Side-chain substitutions in a helical minibinder against a Thermococcus toprim domain protein

The starting design was a 74-residue minibinder whose two helices, joined by a loop, lay against a toprim domain-containing protein from Thermococcus sp. All structures and binding outcomes described here were computed by a predictive model, and none was measured.

Target sequence: MYAENYKRFLELIDEVREFEGAIVVEGPRDEVALRNLGVRVEIIRLSRLPLSETALIASSFGNVMILTDFDSAGEELAGKLLRYLEGFPCRVDSKTRRELRRIVKKDIKGVEDLYRLYLKTASVSDPQWRGYNEAKKDRASPHFS

Starting binder sequence: DQEEELRALKKRAKSISKRIRELKKQIKKLEKNSSSSGSSEAKKIIKTLRRAIKFLQKRLKEINKEIKELEAAQ

On the binder's first helix, A8 rested against target R40, K11 and R12 formed salt bridges with target E20 and E42, and I16 and R19 met target F61 and S60. On the second helix, A52, F55 and L56 gathered around target I57, while R51 and R59 paired with target E53 and E42. Each trial altered the best design so far, termed the incumbent, and was compared with it. Substitutions always refer to binder positions.

Trial 1 made F55Y, at a second-helix phenylalanine that lay against target I57. Predicted affinity increased, and the variant became the incumbent. The tyrosine kept that contact and also reached target L49, suggesting that the ring covered more of this hydrophobic patch.

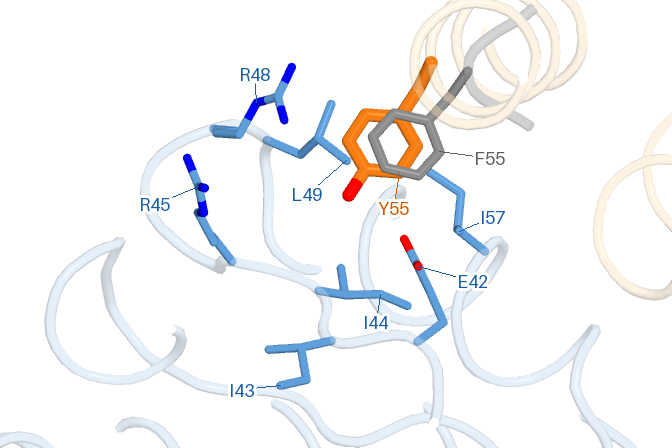
F55Y beside target residues including I44, L49 and I57, with the old side chain in gray, the new one in orange and the target's residues in blue. Here and below, any dashes link polar atoms that lie close in one sampled model; the description keeps to bonds found in a majority of the models.

Trial 2 introduced R59D further along that helix, where the arginine bridged to target E31 and E42 despite the nearby positive charge of target R35. The predicted loss was large, and the substitution was discarded. The model could no longer place the binder with confidence, so no new contacts could be assigned. A short, negative side chain would probably both forfeit the salt bridges and repel the glutamates.

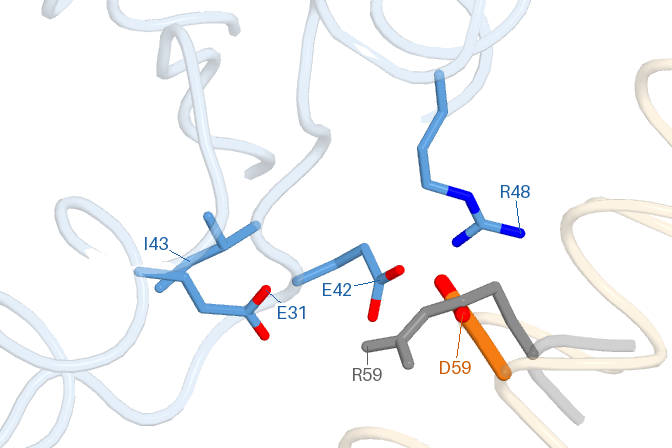
R59D with target E31, E42, I43 and R48.

In trial 3, K11R replaced the first-helix lysine paired with target E20. Predicted binding was essentially unchanged, and the lysine stayed. The arginine found no lasting partner, while binder E4 gained a salt bridge to target R40. Either the E20 pairing mattered little or the new one offset its loss.

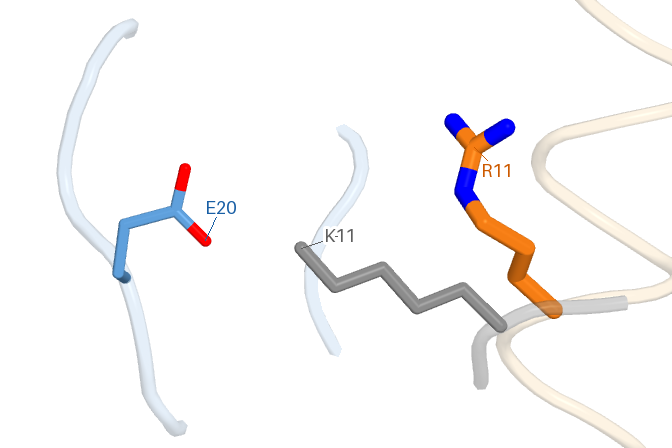
K11R with target E20.

Trial 4 tested L23F, at a first-helix leucine that had no consistent contact with the target. The result was a large predicted gain, and this design took over as incumbent. The phenylalanine settled against target L56 and S60, its larger ring apparently spanning a gap that leucine could not. Elsewhere, binder E4 paired with target R40, and binder R59 formed a hydrogen bond to the backbone of target I43.

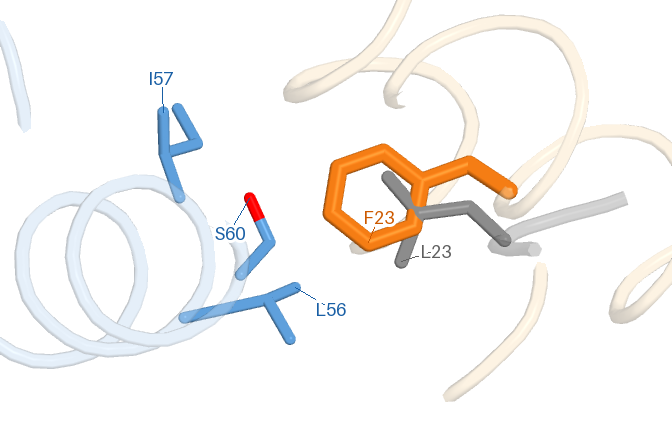
L23F with target L56, I57 and S60.

Trial 5 combined E4K/Y55S. The glutamate had been paired with target R40, and the tyrosine had covered target I44, L49 and I57. Predicted affinity stayed about level, and neither substitution was kept. The lysine only grazed R40, the serine formed a hydrogen bond to target E53, and binder F23 extended to target I57. These new interactions may have compensated for the missing ring, although the effects of the two substitutions could not be separated.

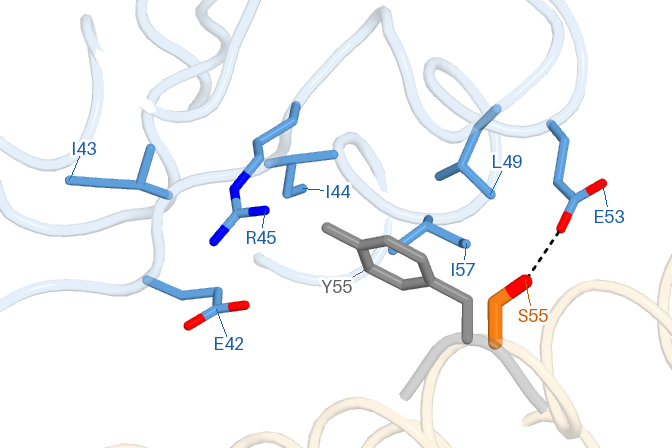
Y55S with target residues including I44, L49, E53 and I57.

Trial 6 placed S39T in the binder's loop, at a serine without a regular target partner. Predicted binding did not move appreciably, and the incumbent stood. The threonine was likewise clear of the target, leaving its extra methyl group nothing to engage.

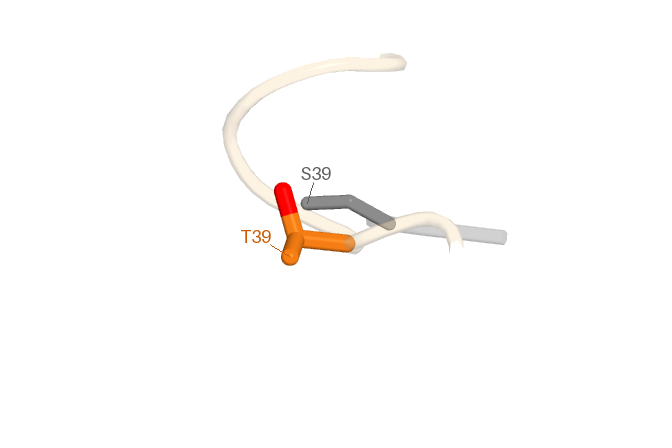
S39T, with no target residue near enough to be drawn.

Trial 7 made R19Q in the first helix, where the arginine lay along target S60 and F61 and donated a hydrogen bond to the S60 backbone. The variant was expected to be a weaker binder and was set aside. Glutamine still touched both residues and hydrogen-bonded to S60, but no longer to its backbone. Arginine's longer reach may have been needed for that bond. The E4 salt bridge and the R59 backbone bond of the binder also disappeared.

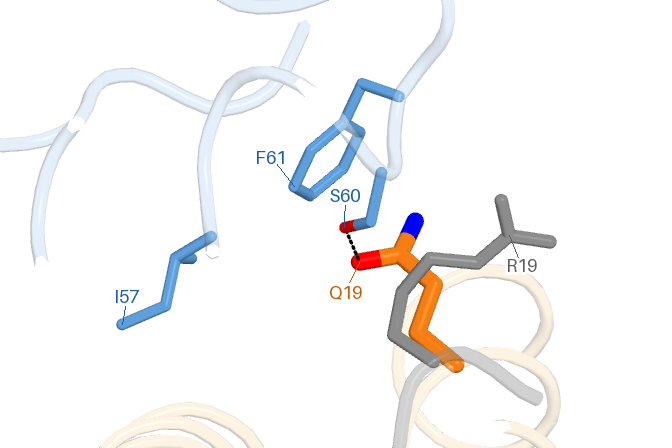
R19Q with target I57, S60 and F61.

In trial 8, R12M replaced a first-helix arginine that touched target V41 and paired with target E42, close to the like-charged target R35. The prediction showed no real change, so the arginine remained. Methionine lay against target R35, R40 and V41, plausibly trading a salt bridge for nonpolar contact and less repulsion. The same E4 and R59 interactions vanished as in trial 7, suggesting that their loss alone did not explain that earlier result.

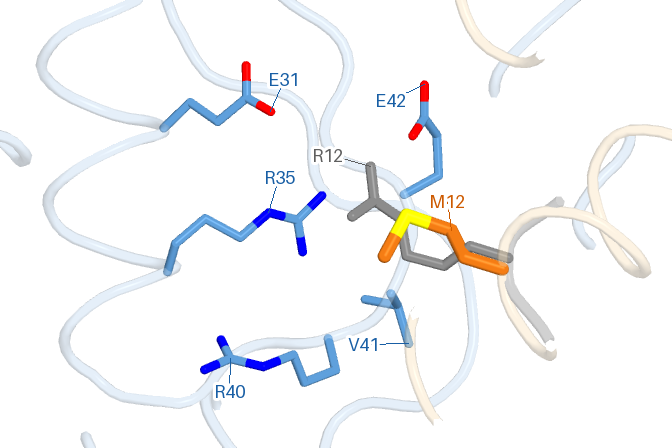
R12M with target E31, R35, R40, V41 and E42.

Trial 9 introduced F23A, at the ring resting on target L56 and S60. Predicted affinity decreased sharply, and the phenylalanine was retained. Alanine made no sustained contact, and binder R59 lost its backbone bond to target I43. Together with the original leucine, this indicated that position 23 needed a side chain large enough to reach the target helix.

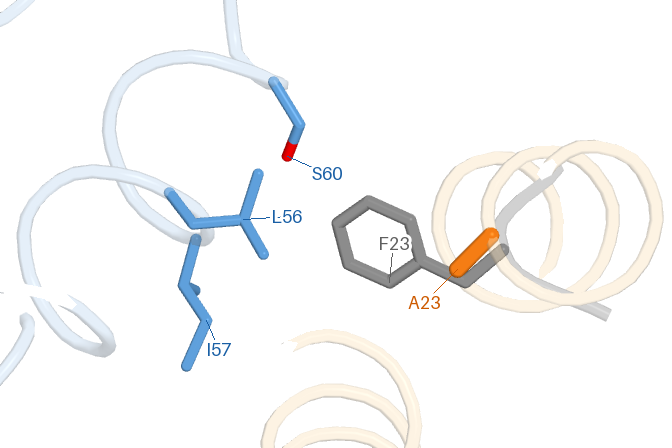
F23A with target L56, I57 and S60.

Trial 10 paired Q2L/L49R. The glutamine, near the binder's N terminus, had no steady partner, and the second-helix leucine only brushed target L56. Predicted binding was improved, and both substitutions entered the incumbent. Binder L2 remained off the target, whereas R49 lay against target L56, presumably through the aliphatic part of its side chain. Binder I16 and L56 also gained contact with target F61, although the R59 backbone bond was lost. Closer packing along the target helix was a plausible cause, but neither substitution was tested alone.

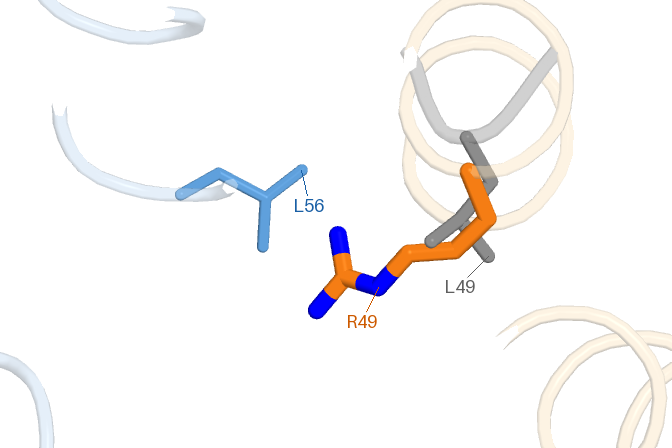
L49R with target L56.

Trial 11 tested S36T at the end of the first helix, where the serine did not engage the target. The substitution was expected neither to help nor to hurt, and was not adopted. Threonine made no persistent contact either, consistent with a position outside the interface.

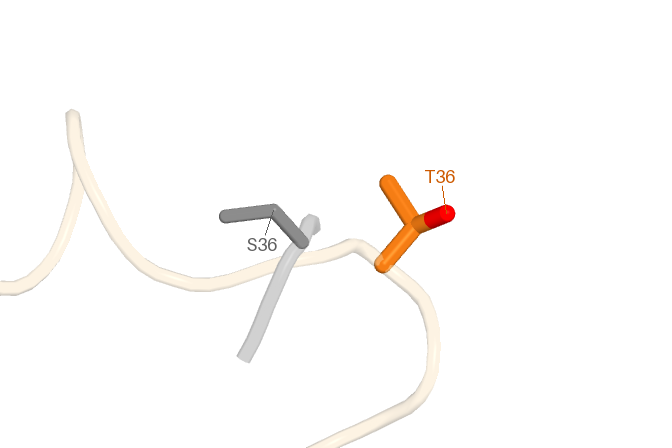
S36T, shown with the old binder laid onto the new pose and no target residue close enough to be drawn.

Trial 12 applied R19Q to the updated incumbent, in which the arginine still touched target S60 and F61 and bonded to the S60 backbone. Predicted binding was reduced, and the variant was dropped. Glutamine again exchanged the backbone bond for another hydrogen bond to S60, and binder L56 lost contact with target I57. The repetition suggested that the preference for arginine was not peculiar to one background.

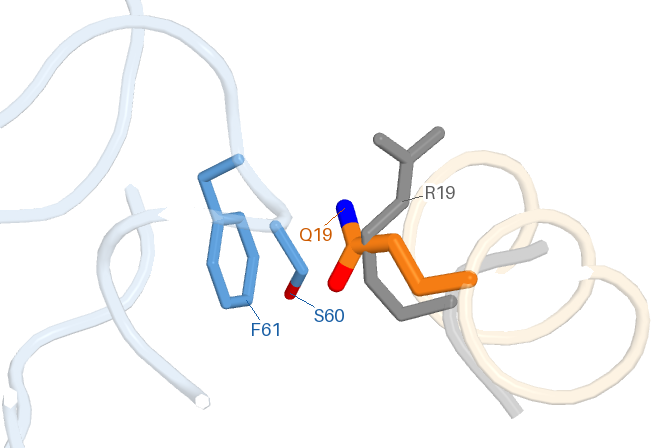
R19Q with target S60 and F61.

In trial 13, S15N altered a first-helix serine that was in marginal contact with target F61. Predicted affinity was much the same, and the serine was kept. Asparagine met the ring more fully, but a small polar amide probably had little to gain from an aromatic surface.

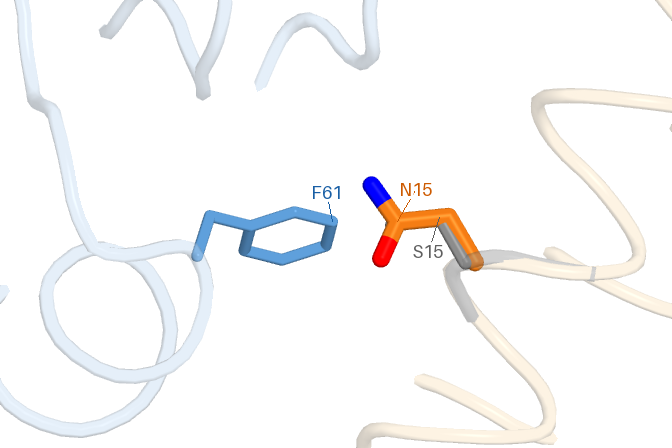
S15N with target F61.

Trial 14 combined S17A/R19Q, changing a first-helix serine with no regular target contact and the arginine bonded to the backbone of target S60. The pair produced a predicted loss and was not carried forward. Alanine stayed clear of the target, while glutamine touched S60 and F61 without a hydrogen bond. Since R19Q alone had lowered predicted affinity in this incumbent, it was the likelier cause.

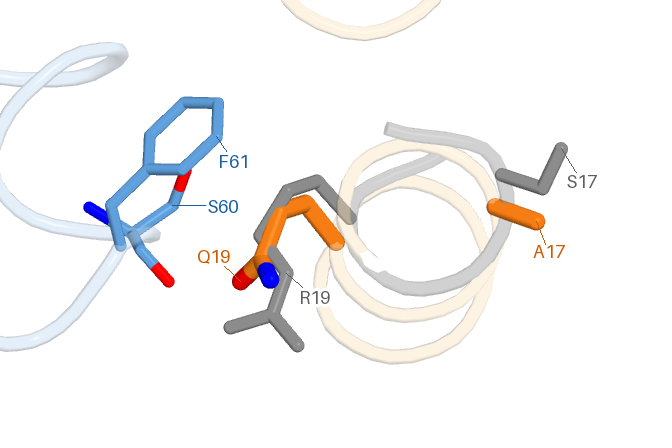
S17A/R19Q with target S60 and F61.

Trial 15 made T48A, at a second-helix threonine that only skimmed target L56. There was no clear predicted gain or loss, and the incumbent was retained. Alanine kept a similarly faint contact, implying that the threonine's hydroxyl and methyl groups contributed little.

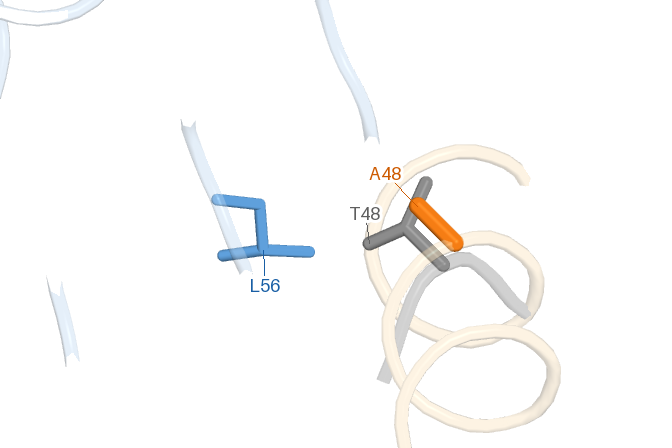
T48A with target L56.

Trial 16 introduced E22N, where the first-helix glutamate lightly touched target S60. Predicted binding was unchanged, and the substitution was left out. Asparagine lost even that contact, so the position appeared peripheral.

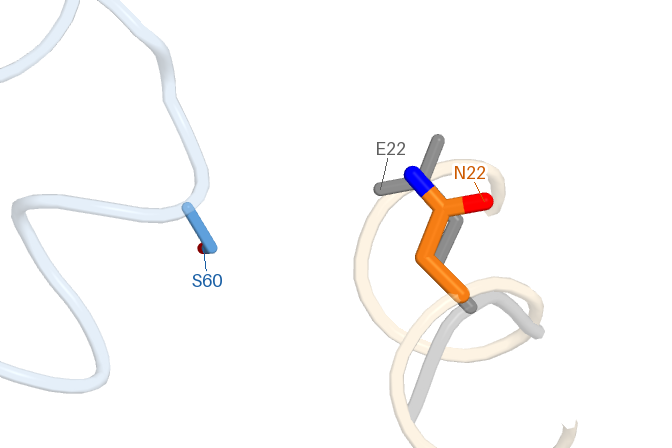
E22N with target S60.

Trial 17 joined R19Q/K68A, at the arginine lying along target S60 and F61 and at a second-helix lysine with no steady target partner. Predicted affinity decreased, and both were rejected. Alanine made no lasting contact, glutamine bonded to S60 but not to its backbone, and binder L56 again parted from target I57. The pattern matched trial 12 and pointed to R19Q.

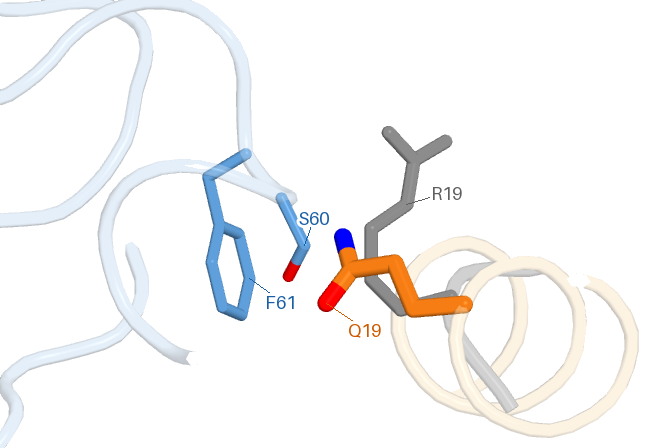
R19Q with target S60 and F61.

The best design overall was that of trial 10, carrying Q2L/L23F/L49R/F55Y. It was expected to be a much stronger binder than the starting design, and its interface was modelled with confidence.

Final binder sequence: DLEEELRALKKRAKSISKRIREFKKQIKKLEKNSSSSGSSEAKKIIKTRRRAIKYLQKRLKEINKEIKELEAAQ

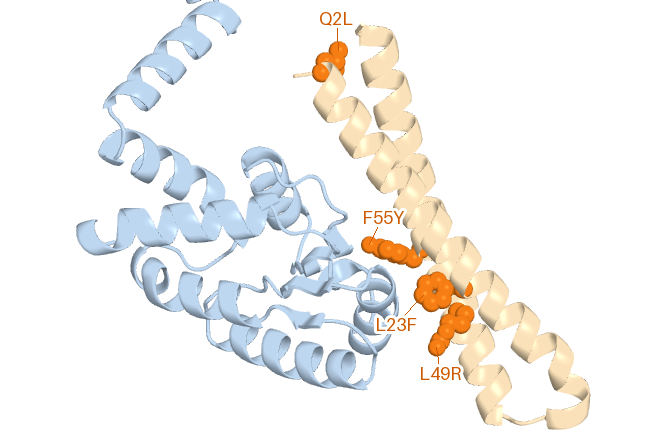
The final complex, with the target in pale blue, the binder in pale orange and the side chains that differ from the start as orange spheres.

Taken together, the predictions favored close coverage of the target helix bearing L56, I57, S60 and F61. Binder position 23 called for a large aromatic side chain, and position 19 for an arginine able to reach the backbone of target S60, with binder I16, A52 and L56 supplying the surrounding nonpolar contacts. Tyrosine was preferred to phenylalanine at binder position 55, although serine was tolerated there alongside E4K. Arginine at binder position 49 was favored in combination with Q2L. Facing target E31 and E42, the predictions supported keeping the long, positive side chain of binder R59, whereas the salt bridges from binder K11 and R12 could be given up individually at little apparent cost. The choices to avoid, according to the model, were aspartate at position 59, a side chain too short to reach the target at 23, and glutamine at 19. Small changes at the rim of the interface or in the binder's loop offered no predicted benefit.